Changing a minibinder side chain by side chain against a CheW-like domain

The target was a CheW-like domain-containing protein from cyanobacteria (Cyanophyceae), and the sequence used may be just one domain of it. The binding site was a patch of strands and neighboring loops, with greasy side chains lying among polar and acidic ones.

Target sequence: MKSELTVPDRSLIDEAYLKFQLAPSIPAVLAASAVEEATVLSTTQVTPMPNMPACLLGLVNRRSRVIWIANLMQLLGVAIPDRPRQQYSTIIVKSETSQDSSVGLPPSLSLGLMVDEINGIIHLPTEALQPVPTQVNPTLEPYLRGCAVQDEQILLVLDAEAVLQSSIFQGS

Starting binder, a helical minibinder of 81 residues: NKDKFIEIFRFFLKFLKKYMPDLYKRLLRNFGLFDGEDDEEKKKIRRKLYKSVRTLAVLYFPDPEDRKEFLKEFDKFWDNQ

A model of the two together, with the target as the first chain:
Amino acid sequence: MKSELTVPDRSLIDEAYLKFQLAPSIPAVLAASAVEEATVLSTTQVTPMPNMPACLLGLVNRRSRVIWIANLMQLLGVAIPDRPRQQYSTIIVKSETSQDSSVGLPPSLSLGLMVDEINGIIHLPTEALQPVPTQVNPTLEPYLRGCAVQDEQILLVLDAEAVLQSSIFQGS
Amino acid sequence: NKDKFIEIFRFFLKFLKKYMPDLYKRLLRNFGLFDGEDDEEKKKIRRKLYKSVRTLAVLYFPDPEDRKEFLKEFDKFWDNQ
């Protein structure tokens, strides 16, 4: 006998998300399954490269890999005036490709996303995730899964795979 | 643009009603009160709404100046209620 649940007879009601501030007082989340690491990098660890899009802050050598670090606000086309920083709050995201890593295939694509502040892991029920509204900013829309509500506040739900597939990494 | 503010704010009210019904009810109750009746509650509601209004500004406007104008329209809306 079901205790008090009806149609959905599953205990899987929440998914884990990494919550962060995209900009001061602009909360956003990424699916925790897309997050490889959340860390703070010194700006001296990031090596700027010439002739790159402005959103690419530079390269970092991390755990024997070279990873691009991008300013997420600039990548999304919603930049706020830059502030001097000594540290980059950085979310390293990975692609969930169909590659089979057990046989020595190339590793998943990884990208570091600099954000304003990393808040931590939260859990959102499926019904908290809402579709993207109509007529949203067309530059931002490709990167959104939707929006959600937490603590009476709207959260932007970003799509890590869409960020990784951004045209800035593919030229023009 | 005042017409775009009205459109976005109507979406926001529908969103509040559906997904934040307690905040929506408090908003309606406070807009039905006479001036000066509960200034602390009005300030708390404004602060909660303003966070979402900032997020809506990012969601709808790529240009920071347009976002500033949207926030000014919210302030005008609030002051006229």
């Amino acid at each position: 006998m079901k205790s008090e649940l009806t149609v959905p007879d599953r205990s899987l009601i929440d998914e884990a998300y990494l919550k962060f501030q995209l900009a001061p007082s602009i909360p956003a989340v990424l699916a925790a399954s897309a997050v490889e690491e959340a860390t703070v990098l010194s700006t001296t660890q990031v090596t700027p490269m010439p002739n790159m899009p402005a959103c690419l802050l530079g390269l970092v050598n991390r755990r024997s890999r070279v990873i691009w670090i991008a300013n997420l606000m600039q990548l999304l086309g919603v930049a706020i005036p830059d502030r001097p920083r000594q540290q980059y709050s950085t979310i390293i995201v990975k692609s969930e490709t169909s590659q089979d890593s057990s046989v020595g295939l190339p590793p998943s694509l990884s990208l570091g996303l600099m954000v304003d502040e990393i808040n931590g892991i939260i859990h959102l029920p499926t019904e908290a995730l809402q579709p993207v509204p109509t007529q949203v900013n067309p530059t931002l829309e490709p990167y959104l899964r939707g929006c959600a509500v937490q603590d009476e506040q709207i959260l932007l739900v970003l799509d890590a795979e869409a960020v990784l597939q951004s045209s800035i990494f593919q030229g023009s | 643009n005042k017409d775009k503010f009205i459109e976005i704010f109507r979406f926001f009210l529908k969103f509040l009603k559906k997904y934040m019904p307690d905040l929506y009810k408090r908003l309606l109750r406070n807009f039905g009160l006479f001036d000066g009746e509960d200034d602390e509650e009005k300030k708390k509601i404004r602060r909660k709404l303003y966070k979402s209004v900032r997020t809506l500004a990012v969601l709808y406007f790529p240009d920071p100046e347009d976002r500033k104008e949207f926030l000014k329209e919210f302030d005008k809306f609030w002051d006229n209620q």

All structures and binding effects described here were computed, and none was measured. Each variant was built on the best design so far, called the template, and compared with it. Replacements always refer to the binder.

The first variant was L23D. Leu23, in the binder's second helix, rested against the target's Glu152. Predicted affinity fell far below that of the template, which stayed in place. No reliable binding arrangement emerged, plausibly because a negative charge had been set beside an acidic side chain.

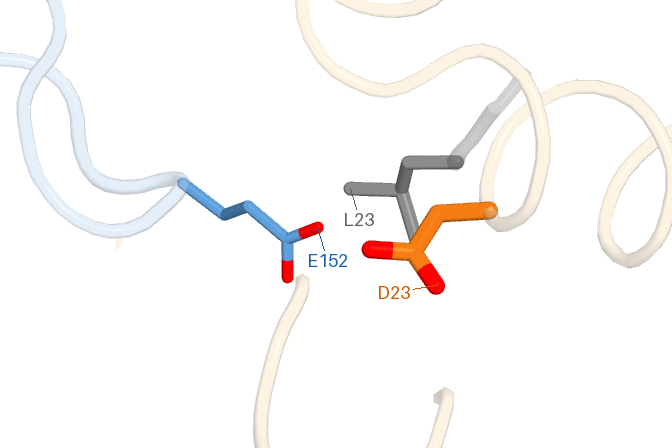
L23D beside target Glu152, with the old side chain in gray, the new one in orange and target residues in blue. Throughout, dashed lines are the polar contacts of just the one model drawn; the description keeps to bonds found in a majority of the models.

Next came L59R/F61L. Leu59, in the third helix, lay against target Pro133 and Val136 and shared a backbone hydrogen bond with Asn137, which the binder's loop residue Phe61 only grazed. The pair likely disfavored complex formation strongly and was dropped. The model could not place this binder with confidence. Arginine seems a poor fit for a greasy spot, but the two replacements could not be separated.

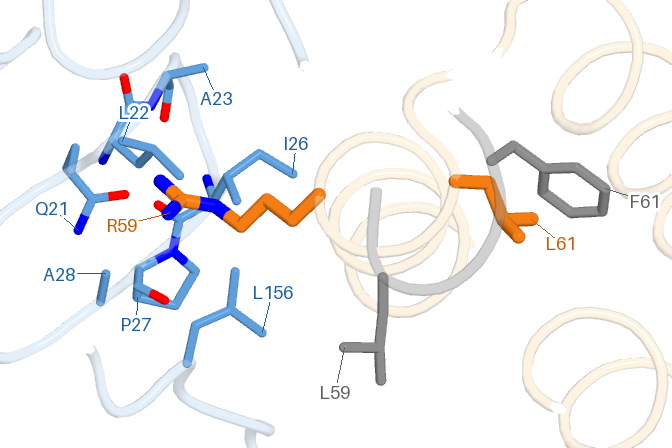
L59R/F61L, with target residues including Leu22, Ile26, Pro27 and Leu156.

S52G removed a side chain from the third helix, where Ser52 touched target Ile154 and hydrogen-bonded to its backbone. In predicted binding, the result was a loss relative to the template, which was retained. Glycine hardly reached Ile154. Losing the hydroxyl's bond was the likely cost, and glycine also tends to loosen a helix.

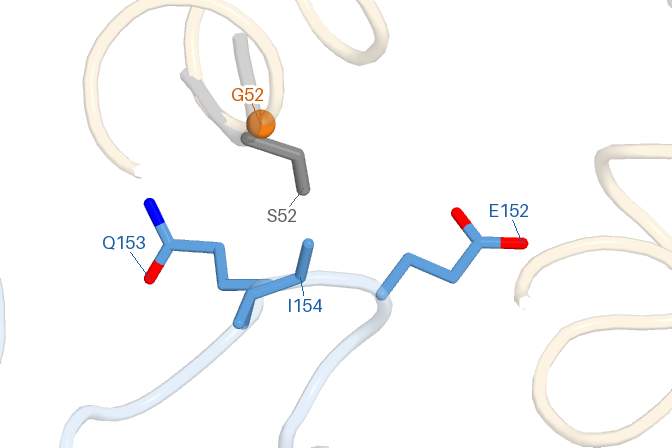
S52G with target Glu152, Gln153 and Ile154.

E7D shortened Glu7, a first-helix residue that just brushed target Gln135. Modelled binding remained about the same, so the template did not change. Aspartate kept the charge and the faint contact, suggesting that this small difference in length mattered little at the rim.

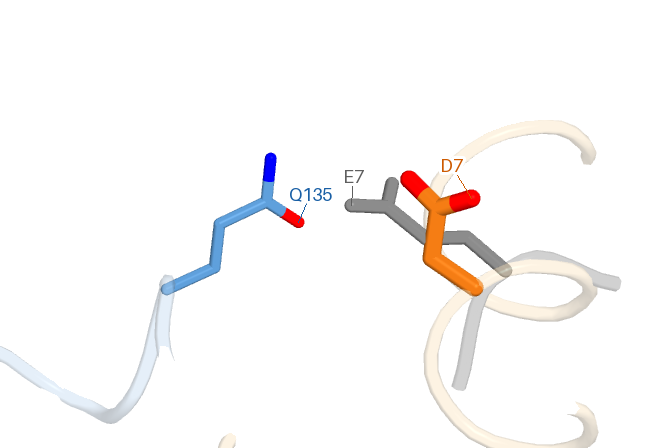
E7D near target Gln135.

F34S replaced a loop phenylalanine that had no lasting contact with the target. Once it was introduced, the predicted interaction strengthened greatly, and this variant became the template. Ser34 made no steady contact either. Elsewhere, binder Leu59 gained a contact with target Leu156 and binder Tyr60 with target Pro133, while binder Thr55 lost touch with target Ile154. The loop may have influenced how the helices sat, but the contacts do not explain so large a gain.

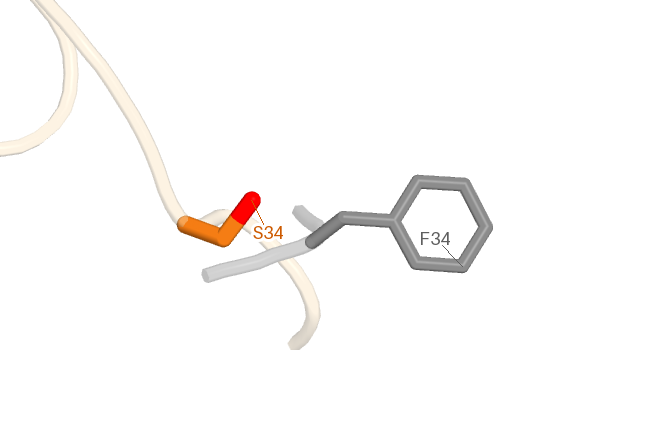
F34S, with no target residue near enough to be drawn.

K51R/T55S changed two third-helix residues: Lys51, which leaned on target Gln153, and Thr55, which met target Leu156. This variant's computed affinity was much lower than the template's, and it was set aside. Arg51 added hydrogen bonds to the target's Gln153 and Asp151 backbone, while Ser55 touched Ile154 instead of Leu156. The lost packing may have outweighed the new bonds, though this pair alone could not show that.

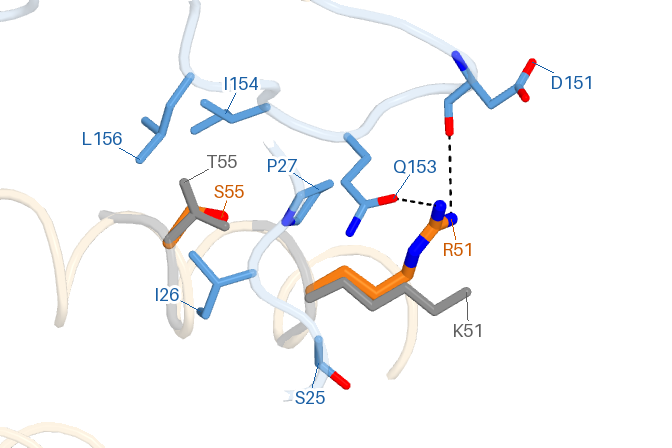
K51R/T55S with target residues including Asp151, Gln153, Ile154 and Leu156.

S52I/T55S combined replacements at Ser52, bonded to the target's Ile154 backbone, and Thr55, the partner of target Leu156. Together they were predicted to work heavily against complex formation, and neither was kept. Ile52 touched Ile154 without the hydrogen bond, and Ser55 merely skimmed its target neighbors. Other contacts shuffled, with binder Phe12 leaving target Ile154 and binder Leu59 trading target Pro133 for Cys147. The helices seemingly sat less snugly.

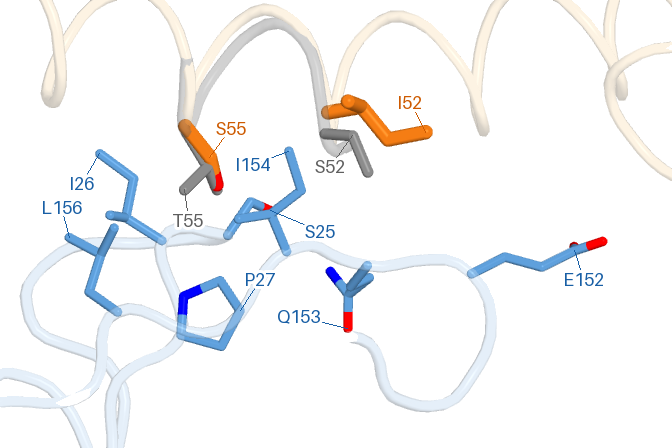
S52I/T55S with target residues including Ile26, Pro27, Ile154 and Leu156.

In M20L/L56R, the old residues were Met20, in a loop against target Val149 and Glu152, and Leu56, in the third helix against target Ile154. Computed binding showed a large loss, and the template stood. No trustworthy complex was obtained. Burying arginine's charge against isoleucine could be costly, although the branched leucine at position 20 might also have fitted badly.

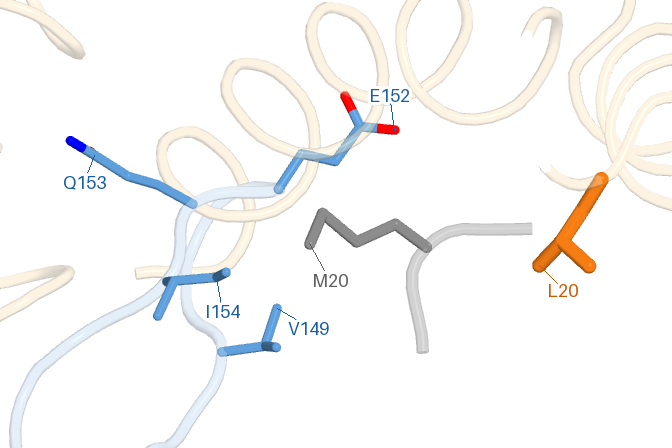
M20L with target Val149, Glu152, Gln153 and Ile154.

T55S was then tried alone, taking one methyl group from the threonine that touched target Leu156. Predicted binding deteriorated sharply, so Thr55 stayed. The binder's position became uncertain. This replacement was thus damaging enough to account for the losses in both earlier pairs containing it, probably because the methyl filled space against the target's hydrophobic strand.

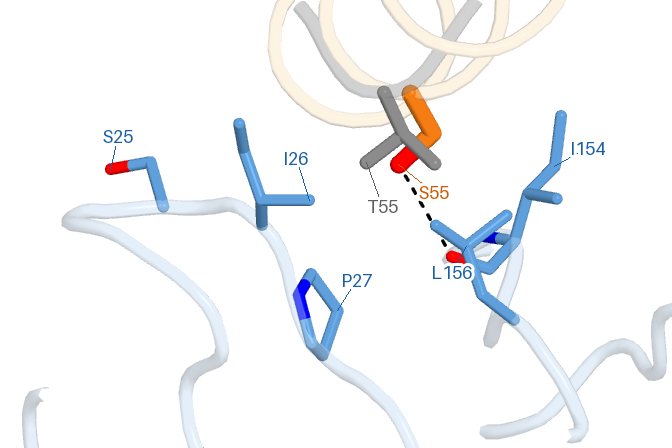
T55S with target Ser25, Ile26, Pro27, Ile154 and Leu156.

Y19I replaced Tyr19, a first-helix residue that lay against target Gln130 and hydrogen-bonded to it. With this change the modelled interaction weakened greatly, and the template was kept. Ile19 touched target Gln130 and Val149 but made no hydrogen bond. Binder Thr55 regained target Ile154, and binder Tyr60 lost target Pro133. Greasy contact apparently could not stand in for tyrosine's reach and hydroxyl.

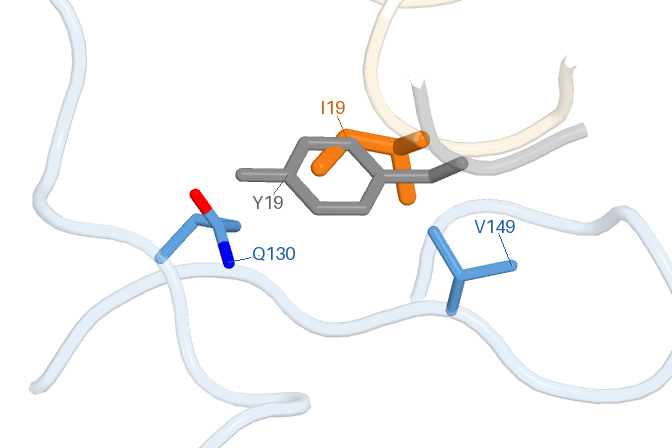
Y19I with target Gln130 and Val149.

K4L/F61T altered two peripheral residues: Lys4, in the first helix, grazed target Gln135, and Phe61 grazed target Asn137. Predicted affinity was far lower than the template's, and the pair went no further. Neither new residue held a target contact, and the binder docked differently. Such faint original contacts do not explain the loss; one of these residues may have supported the binder's own shape.

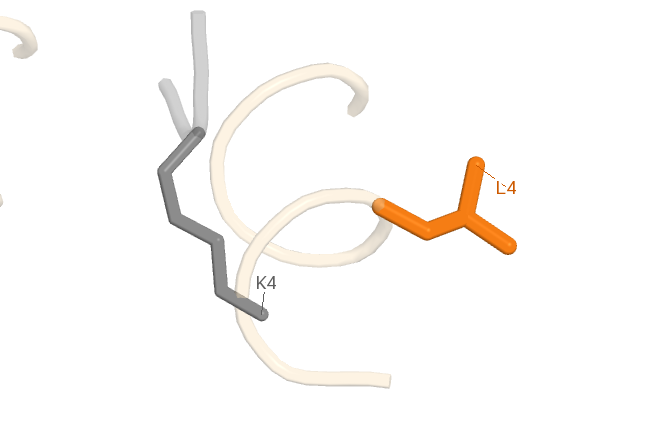
K4L, with no target residue close enough to appear.

F12I/M20Q changed Phe12, which reached from the first helix to target Ile154, and Met20, the neighbor of target Val149 and Glu152. The combination likely hindered complex formation severely and was discarded. The prediction settled on no dependable arrangement. A shorter side chain at position 12 and a polar one at 20 could each have thinned the hydrophobic cover over the target's strands.

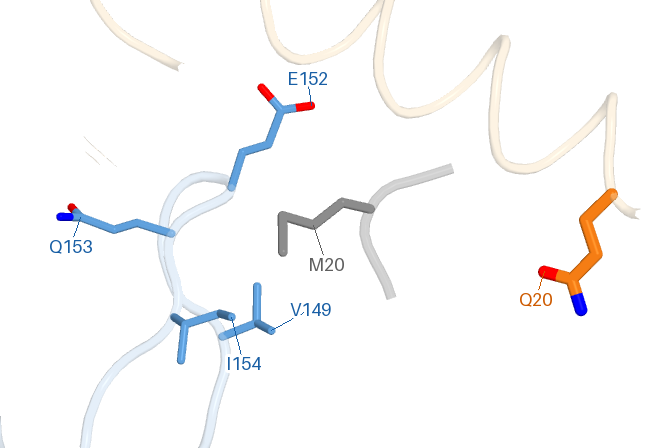
M20Q with target Val149, Glu152, Gln153 and Ile154.

F15Y/K51R involved Phe15, in the first helix against target Gln130, Val149 and Ile154, and Lys51, against target Gln153. For predicted binding, the result was a gain, and this became the template, now carrying F15Y/F34S/K51R. Tyr15 preserved the ring's three partners. Arg51 again hydrogen-bonded to the target's Gln153 and Asp151 backbone, while binder Tyr60 lost target Pro133. Arginine's extra hydrogen-bond donors offer a plausible explanation, but neither replacement was tested alone.

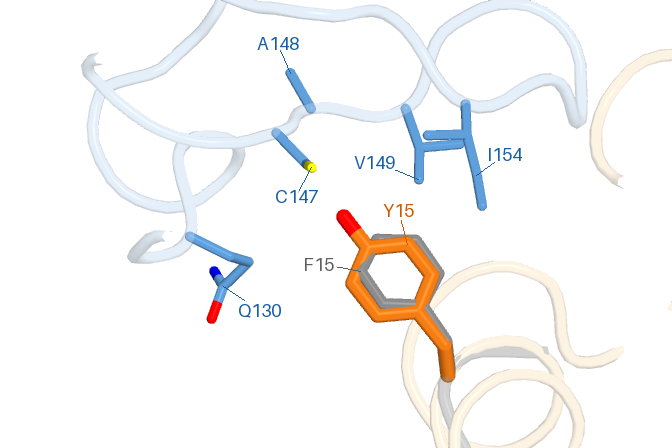
F15Y with target Gln130, Cys147, Ala148, Val149 and Ile154.

Y19T put a small polar residue in place of the tyrosine bonded to target Gln130. Relative to the new template, computed binding declined, and Tyr19 remained. Thr19 touched only target Val149, while binder Lys18 took up a hydrogen bond to Gln130. Like isoleucine, threonine was probably too short to do tyrosine's job, though the lysine may have partly compensated.

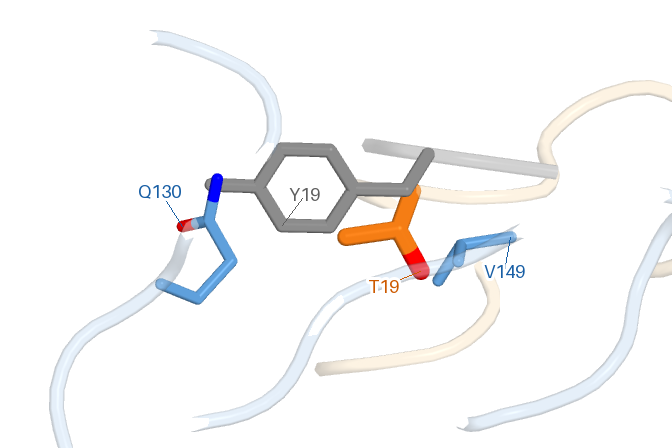
Y19T with target Gln130 and Val149.

M20H was a single replacement of the methionine lying on target Val149 and Glu152. Once histidine was introduced, the predicted interaction became much weaker, leaving the template unchanged. The binder adopted another orientation, with His20 against target Pro50. A rigid, polar ring seemingly could not fit where the flexible, greasy methionine had.

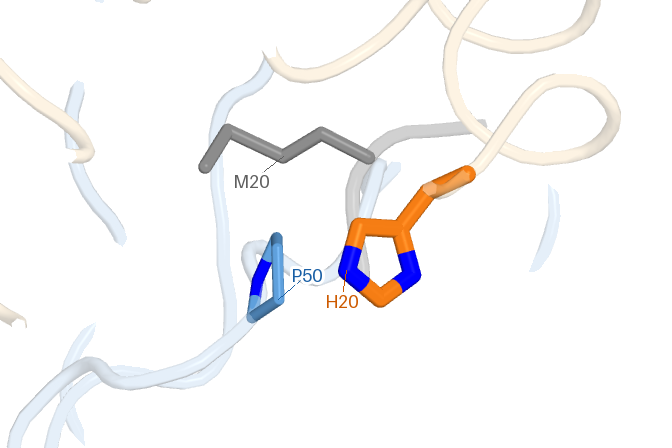
M20H beside target Pro50.

M20H/T55S replaced both that methionine and the threonine touching target Leu156. Expected affinity was far below the template's, and the variant was not adopted. The binder again sat differently, with His20 on target Pro50 and Ser55 on target Ser108. Each replacement had been harmful alone in the predictions, and neither appeared to rescue the other.

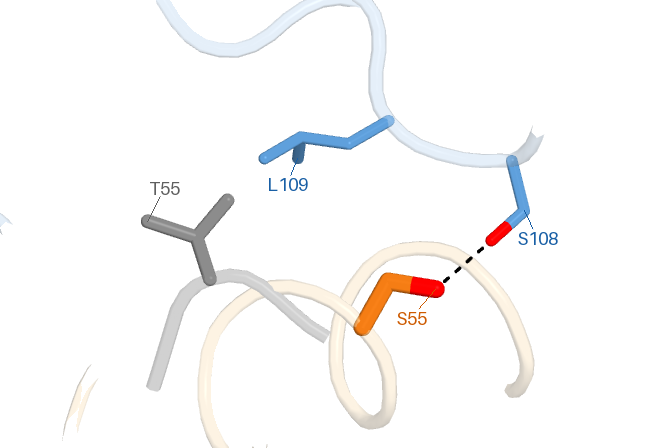
T55S with target Ser108 and Leu109.

S52I, by itself, exchanged the serine bonded to the target's Ile154 backbone for a bulkier, nonpolar residue. It likely disfavored complex formation and was not carried forward. Ile52 touched Ile154 without a hydrogen bond. Binder Leu23 and Arg51 lost their bonds to target Glu152 and Asp151, and binder Phe12 left Ile154. Binder Arg54 gained a bond to the target's Pro24 backbone and binder Thr55 regained Ile154, evidently without making up the difference. Both glycine and isoleucine therefore pointed to the value of serine's hydroxyl.

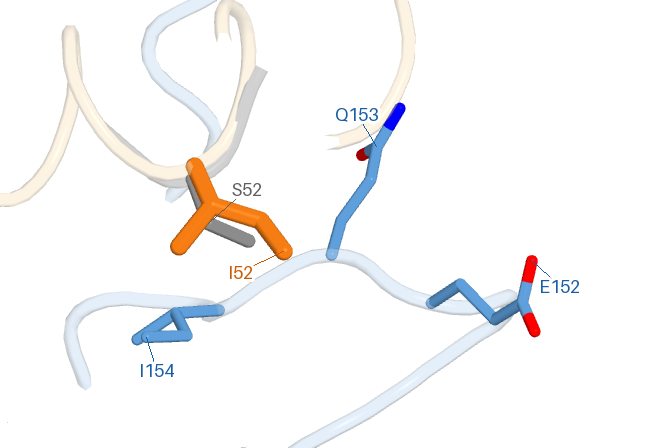
S52I with target Glu152, Gln153 and Ile154.

The best design overall was F15Y/F34S/K51R. It was predicted to bind far better than the starting binder, with a confidently modelled interface.

Final sequence: NKDKFIEIFRFFLKYLKKYMPDLYKRLLRNFGLSDGEDDEEKKKIRRKLYRSVRTLAVLYFPDPEDRKEFLKEFDKFWDNQ

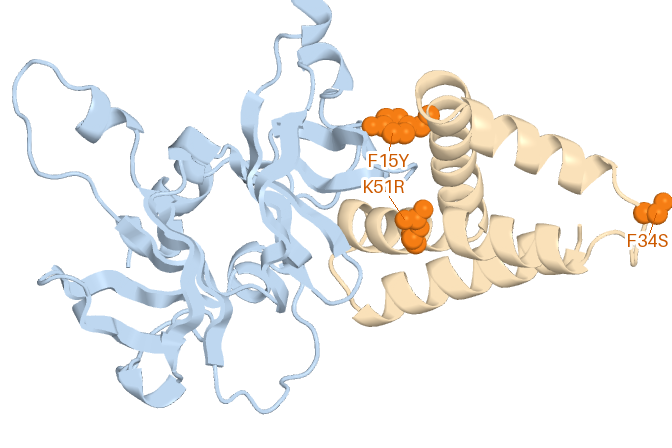
The final complex, with the target in pale blue, the binder in pale orange and side chains differing from the start as orange spheres.

For this target, the predictions favored a hydrophobic center with well-placed hydrogen bonds. Binder Phe12, Tyr15, Met20 and Leu56 covered target Val149 and Ile154, Thr55 met target Leu156, and Val58, Leu59 and Tyr60 extended the packing toward target Ile26, Val78, Pro133 and Val136. Single replacements supported threonine over serine at binder position 55 and methionine over histidine at 20; the evidence for 12, 56 and 59 came only from pairs.

Among polar contacts, the predictions favored a small hydroxyl-bearing residue at binder position 52 for the target's Ile154 backbone and a tyrosine at 19 for target Gln130. The target's acidic loop at Asp151 and Glu152 was met by binder Leu23, a salt bridge from Lys48 and a hydrogen bond from Arg51, whose benefit was seen only together with Tyr15. Away from the interface, serine was preferred to phenylalanine at 34. The changes to avoid, by these predictions, were an acid beside target Glu152, trimming or crowding the central side chains and, less certainly, putting arginine into the greasy patch or replacing binder Phe61.